Engineer: The target is a YecA family protein.

Target sequence: MAASSGIGQDGAFYEQFQALLNESIPDCSPAEVQGMLTGLVCAGETVDQFNSWGALLVENDPKNPANERTQDALCAFMAMTHKDLGGKDFRFRLLLPPDTDPVTERTQAMAQWCHGFGAGFHWNGLVKPGRLETYAQDAINDIAELAQVDTASAASGDDDALIEIEEYLKVAVQLIFEAVEASAATHTH

Starting binder sequence: MKTQEELKAMTDEELEAYYAEKKAERLARIAAGQPPGTLSEFLNEKASLIILRMNQFDRYFGRPRRR

This is the structural model for those sequences.
Amino acid sequence: MAASSGIGQDGAFYEQFQALLNESIPDCSPAEVQGMLTGLVCAGETVDQFNSWGALLVENDPKNPANERTQDALCAFMAMTHKDLGGKDFRFRLLLPPDTDPVTERTQAMAQWCHGFGAGFHWNGLVKPGRLETYAQDAINDIAELAQVDTASAASGDDDALIEIEEYLKVAVQLIFEAVEASAATHTH
Amino acid sequence: MKTQEELKAMTDEELEAYYAEKKAERLARIAAGQPPGTLSEFLNEKASLIILRMNQFDRYFGRPRRR
């Protein structure tokens, strides 16, 4: 019990996060929000810069009492994401609907995650993908491909294929984070 | 369509050809004004690309193969 991360491990957390988002950013899913935060982290953004990148996500209604709770949750989630990617133990996990949901909905959530990642990663315009190693460029392009889900109305899909895609995304994000971090270190010398 | 087991047994050259073939078939259906395909076809096409990428990453970073 204590050994599991707890956050993002089951459907109860996904639903709780959706309920929080519904108070201030109801048009975003938890998958899309985590994707955006992950992209921002990979591009070098931190919680200290919330006033800059937070506009990507939070409505500009100063009277909404949920704004503070939403900001706190986004900053905590970003900090946790930073910690998971900065470690060497591959603790990063995608925030997706539970495995018991239909494969069509889980695939759509994965695509929303990928779309969010692109929005966050390219937000500040400072990372030039063409200056990254080829493997990182491939990973960024693959995520953009996955964001462009174009499925017919199907009753079912292949759970095994989706699982493979999810495992790939964990690896891809880690590689992109490390490639950008290495690029930034080179330039600061 | 090849199964996940069959895809994992394929060489990188075979995977690349398979992915290119499935992507071209999907794009041809779209160009003809037809539905792009089923969810299973989409996932199978992308799984072939992902397996190829993981094989490439394993070689580049010296990781054990994932078979």

Analyst: All structures and binding effects here are predictions from modelled interfaces, not measurements.

Engineer: What do Ser40Lys and Leu49Ala, in the binder's third helix, do?

Analyst: The predicted effect is negative. Ser40 only grazes the target's Ser156 to Asp158 loop, and Leu49 brushes target Asp142. The variant has no reliable placement, and such light contacts don't explain why.

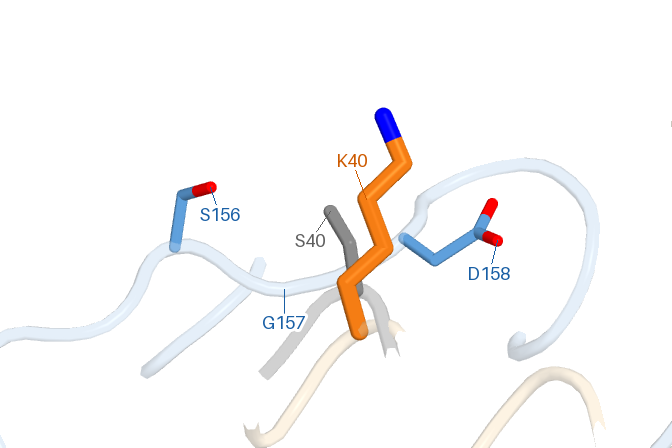
Ser40Lys beside target Ser156, Gly157 and Asp158, with the old side chain gray, the new one orange and target residues blue. In every panel, a dashed line is a polar contact in that particular model; the text follows the consensus of the predictions, so the two can differ.

Engineer: And Ile50Val alone, in the same helix?

Analyst: Predicted affinity increases greatly, making this variant the incumbent. Ile50 rests against target Tyr168, whereas valine also meets Glu164 and Ile165, and binder Lys46 now reaches Ile165 too. Losing one carbon may let the helix settle more snugly.

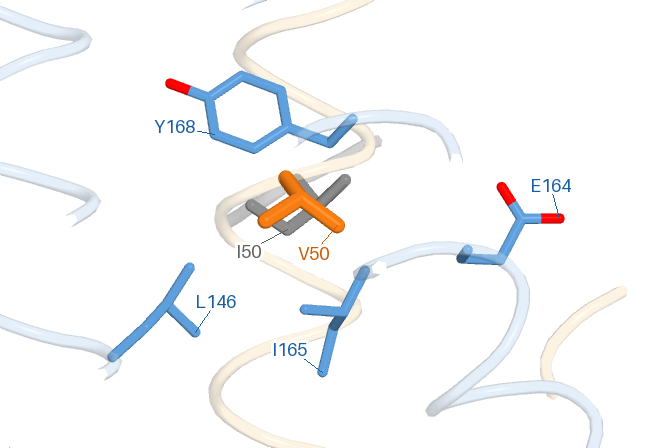
Ile50Val with target Leu146, Glu164, Ile165 and Tyr168.

Engineer: Keeping Val50, what about Gln4Phe, Lys46Val and Met54Gln?

Analyst: That variant underperforms badly in silico, with no dependable pose. In the incumbent, first-helix Gln4 touches target Asp160 and Ala161, Lys46 forms a salt bridge with target Glu145, and Met54 covers target Tyr168 and Val171. Losing a charge pair and a hydrophobic contact could both hurt, but their shares are unknown.

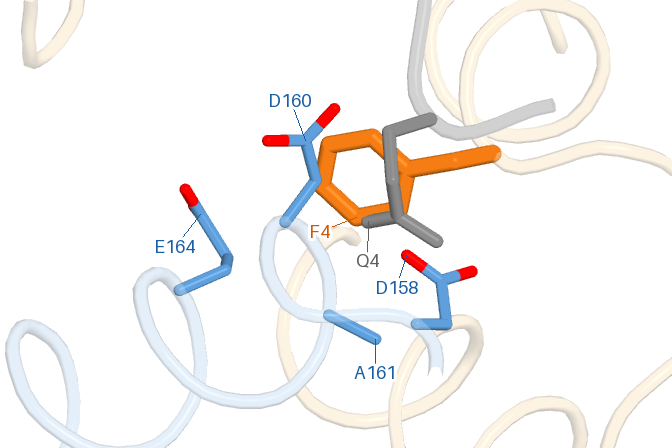
Gln4Phe near target Asp160, Ala161 and Glu164.

Engineer: How does Ile30Tyr, in the second helix, fare with Lys46Tyr and Val50Met?

Analyst: The modelled interface deteriorates sharply. Tyr30 makes no lasting contact. Tyr46 still touches target Leu146 but cannot form the salt bridge to Glu145, which also loses binder Tyr19 and Lys23. Met50 trades target Glu164 for Asp142. The disruption around Glu145 is one plausible cause.

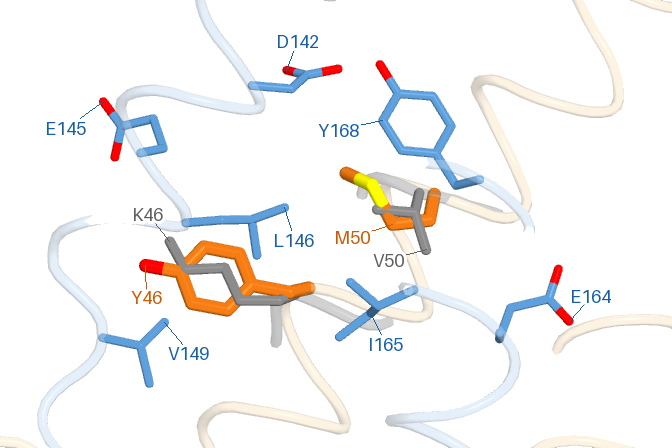
Lys46Tyr and Val50Met among target Asp142, Glu145, Leu146, Ile165 and Tyr168.

Engineer: What about Ile30Val with Lys46Arg?

Analyst: Predicted affinity decreases. Position 30 hardly engages the target either way. Arg46 preserves the bridge to target Glu145 but gives up Ile165, and binder Lys23 loses its own Glu145 bridge. Side-chain shape may therefore matter here along with charge.

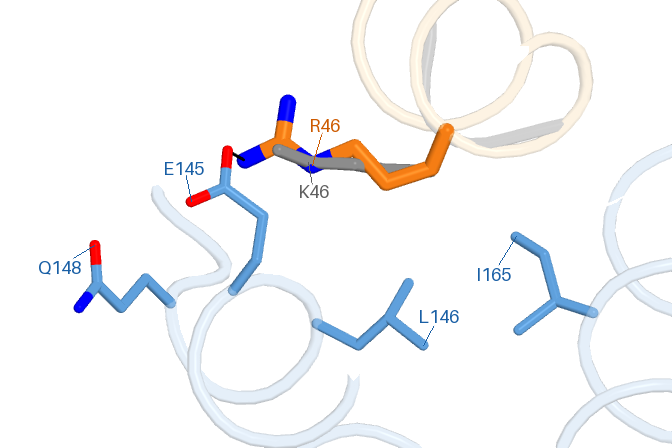
Lys46Arg with target Glu145, Leu146 and Ile165.

Engineer: And Lys23Arg with Leu39Lys?

Analyst: The predicted effect is strongly negative. Arg23 retains the bridge to target Glu145. Leu39, early in the third helix, nestles against target Val103, Thr104, Thr107, Thr151 and Gly157. Lysine leaves that patch for the target loop, bonding to the Ser153 backbone and pairing with Asp158. These polar links apparently fail to repay the lost packing.

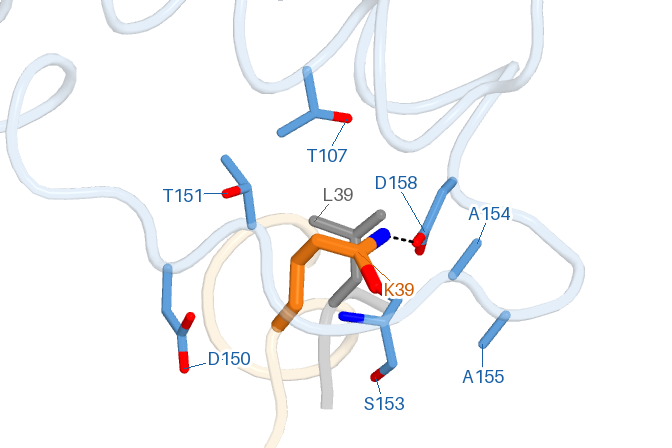
Leu39Lys near target Thr107, Asp150, Ser153 and Asp158.

Engineer: What happens with Gln4Gly, Lys8Tyr and Val50Phe?

Analyst: Predicted affinity decreases steeply. In the first helix, Gly4 lets go of the target, and Tyr8 replaces a salt bridge to target Glu164 with a hydrogen bond. Phe50 gains target Asp142 and Leu146, but binder Tyr19, Lys23 and Pro36 lose interactions. The large ring may be shifting the binder.

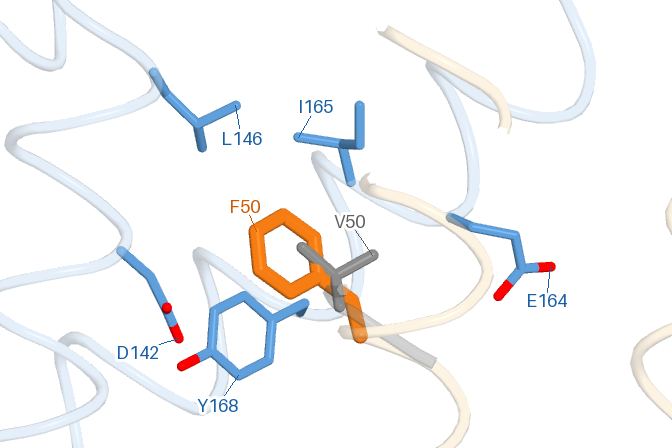
Val50Phe among target Asp142, Leu146, Ile165 and Tyr168.

Engineer: How about Leu39Val with Ala47Leu?

Analyst: This variant outperforms the incumbent in silico and replaces it. Val39 keeps only target Thr104 and Thr107. Midway along the third helix, Leu47 retains alanine's contact with target Ala161 and extends to Glu164, while binder Leu43 gains target Thr107 and Leu162. The longer side chain at 47 may fill spare room.

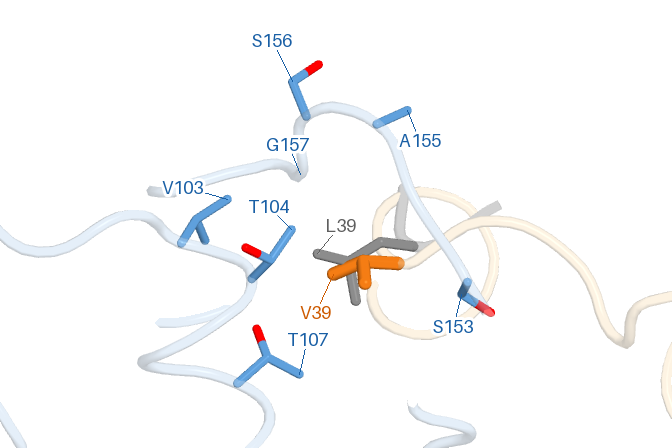
Leu39Val with target Val103, Thr104, Thr107 and Gly157.

Engineer: From there, what do Gly37Leu, Ser40Leu and Arg53Ala do?

Analyst: The modelled interface deteriorates severely, leaving no trustworthy pose. Gly37, in a loop, and Ser40 only skim the target. Arg53, however, lies against target Tyr168 and bridges both Asp138 and Asp142. Removing that charge is a likely cause, though replacing a flexible glycine could also strain the loop.

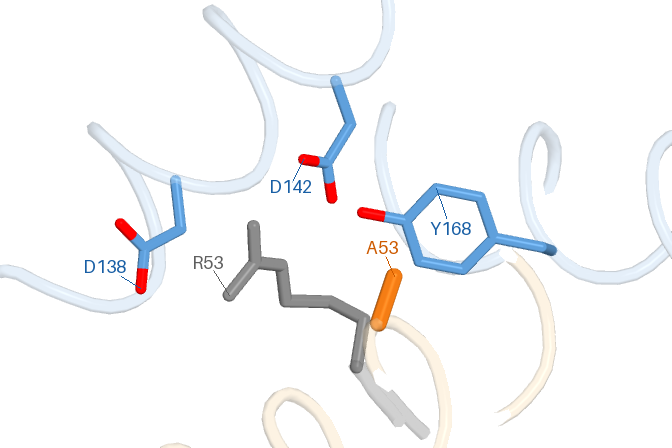
Arg53Ala, overlaid on the incumbent's pose, with target Asp138, Asp142 and Tyr168.

Engineer: And Ser40Arg, Val50Met and Arg67Leu?

Analyst: That combination underperforms by a wide margin in silico. Arg40 remains marginal, and Leu67, at the binder's end, holds no stable contact. Met50 exchanges target Ile165 for Asp142, and binder Arg53 loses its bridge to target Asp138. Methionine may crowd the space that Arg53 uses.

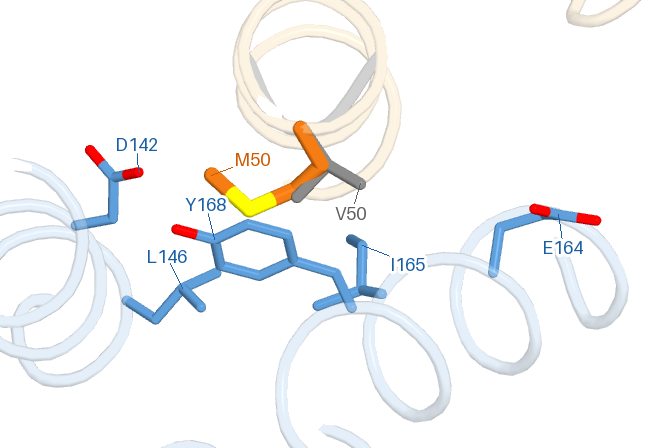
Val50Met beside target Asp142, Ile165 and Tyr168.

Engineer: What about Gly37Thr, Met54Phe and Phe57Asn?

Analyst: The predicted effect is very negative, and the binder's placement becomes uncertain. Late in the incumbent's third helix, Met54 and Phe57 together cover target Tyr135, Tyr168, Val171 and Leu175. Small, polar asparagine seems ill suited to that hydrophobic surface, and a rigid ring at 54 may fit poorly, but neither is tested alone.

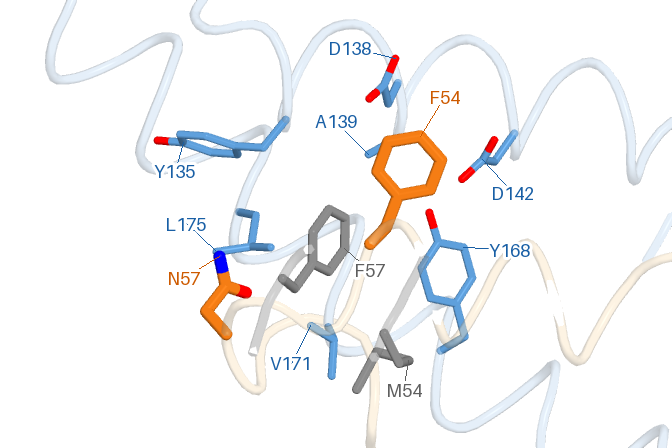
Phe57Asn and Met54Phe, overlaid on the incumbent's pose, with target Tyr135, Tyr168, Val171 and Leu175.

Engineer: How do Val50Ala and Arg53His fare?

Analyst: Predicted affinity decreases substantially. Ala50 keeps target Tyr168 but no longer reaches Ile165. His53, shorter than arginine and mostly neutral, offers a hydrogen bond to target Asp142 in place of the salt bridges. Either loss could contribute.

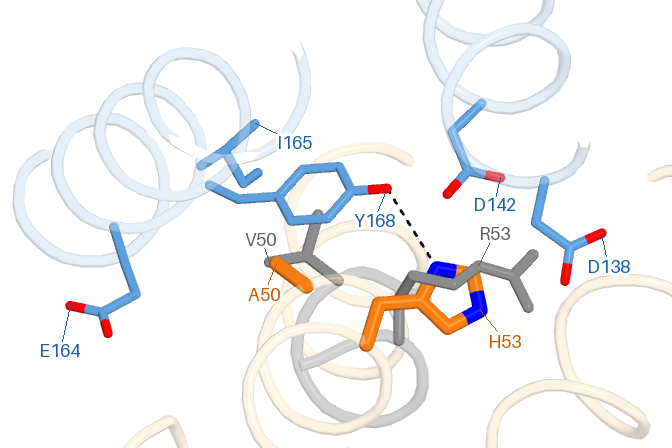
Arg53His and Val50Ala with target Asp138, Asp142, Ile165 and Tyr168.

Engineer: What does the reversal Val39Leu do alone?

Analyst: Predicted affinity is essentially unchanged, so the incumbent keeps valine. Leucine regains target Val103 and Gly157, while binder Leu43 swaps target Thr107 for Gly157. Either hydrophobic residue seems to serve, which points to Ala47Leu as the source of the earlier gain.

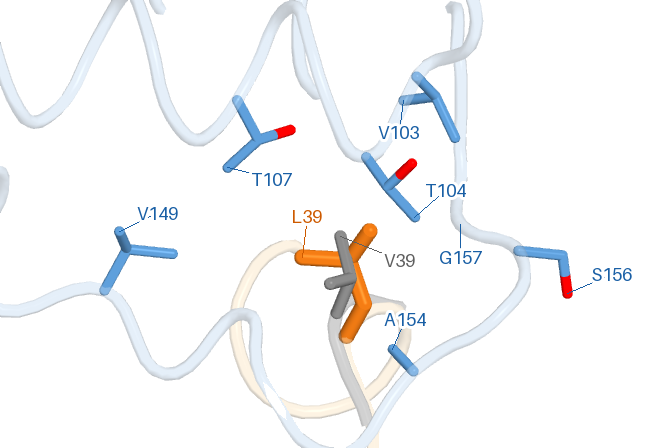
Val39Leu with target Val103, Thr104, Thr107 and Gly157.

Engineer: And Gln4Met, Gln34Leu and Tyr60Arg?

Analyst: The predicted effect is about neutral, and the incumbent stays. Met4 trades a hydrogen bond to target Glu164 for packing against it and Asp160. Loop position 34 stays clear of the target. Arg60 keeps target Tyr135 and adds a salt bridge to Glu133. These changes may be minor or may cancel.

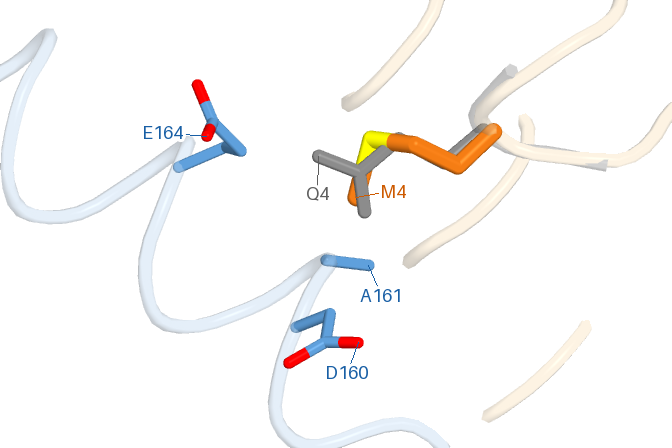
Gln4Met near target Asp160, Ala161 and Glu164.

Engineer: What about Val39Leu together with Phe42Gln and Arg67Pro?

Analyst: The modelled interface improves, and this becomes the incumbent. Phe42 lies against target Thr107, Gln148 and Val149, whereas glutamine hydrogen-bonds to the backbone of Asp150 in the target loop. Pro67 settles on target Phe90, which arginine only brushes. Leu39 adds target Ala154 and Gly157, and binder Arg26 and Lys46 gain links to target Glu145. Since Val39Leu alone is neutral, the benefit probably involves Gln42, Pro67 or both.

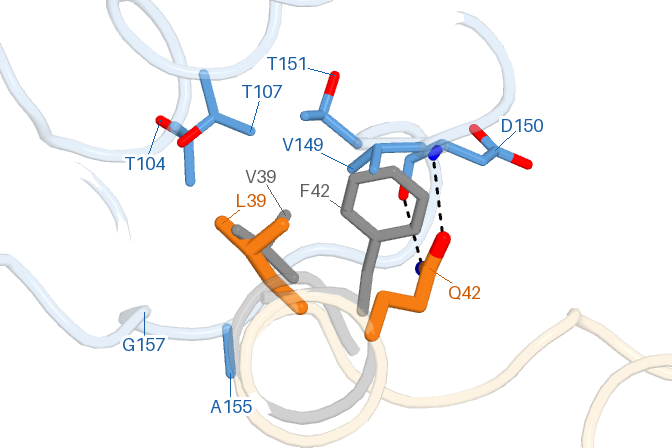
Val39Leu and Phe42Gln with target Thr104, Thr107, Val149, Asp150 and Gly157.

Engineer: Which design is best overall?

Analyst: That one, which far outperforms the start in silico. It carries Phe42Gln, Ala47Leu, Ile50Val and Arg67Pro, with Leu39 restored.

Final binder sequence: MKTQEELKAMTDEELEAYYAEKKAERLARIAAGQPPGTLSEQLNEKLSLVILRMNQFDRYFGRPRRP

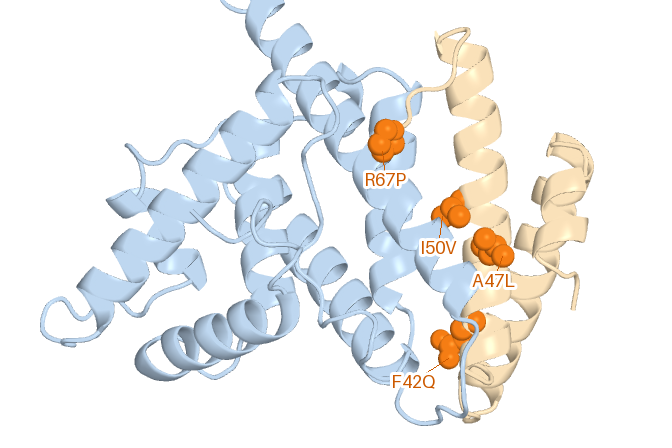
The final complex, with the target pale blue, the binder pale orange and side chains that differ from the start as orange spheres.

Engineer: What does this target want from a binder?

Analyst: The predictions favor a third helix with closely fitted hydrophobic side chains. The clearest case is binder Val50, against target Ile165 and Tyr168. They also favor leucine at 47 over target Ala161, leucine or valine at 39 on target Thr104 and Thr107, and keeping Met54 and Phe57 on the surface around target Tyr168 and Val171.

Alongside that packing, they favor positive charges facing the target's acidic helix: binder Lys46, supported by Lys23 and Arg26, at target Glu145, and binder Arg53 at target Asp138 and Asp142. Binder Gln42 and Pro67 are favored in combination, while positions 4 and 60 appear to allow some variety.

They disfavor isoleucine at 50. Variants with methionine, phenylalanine or alanine there, lysine at 39, asparagine at 57, or a replacement for Lys46 or Arg53 also fare worse, though those warnings rest on combined substitutions.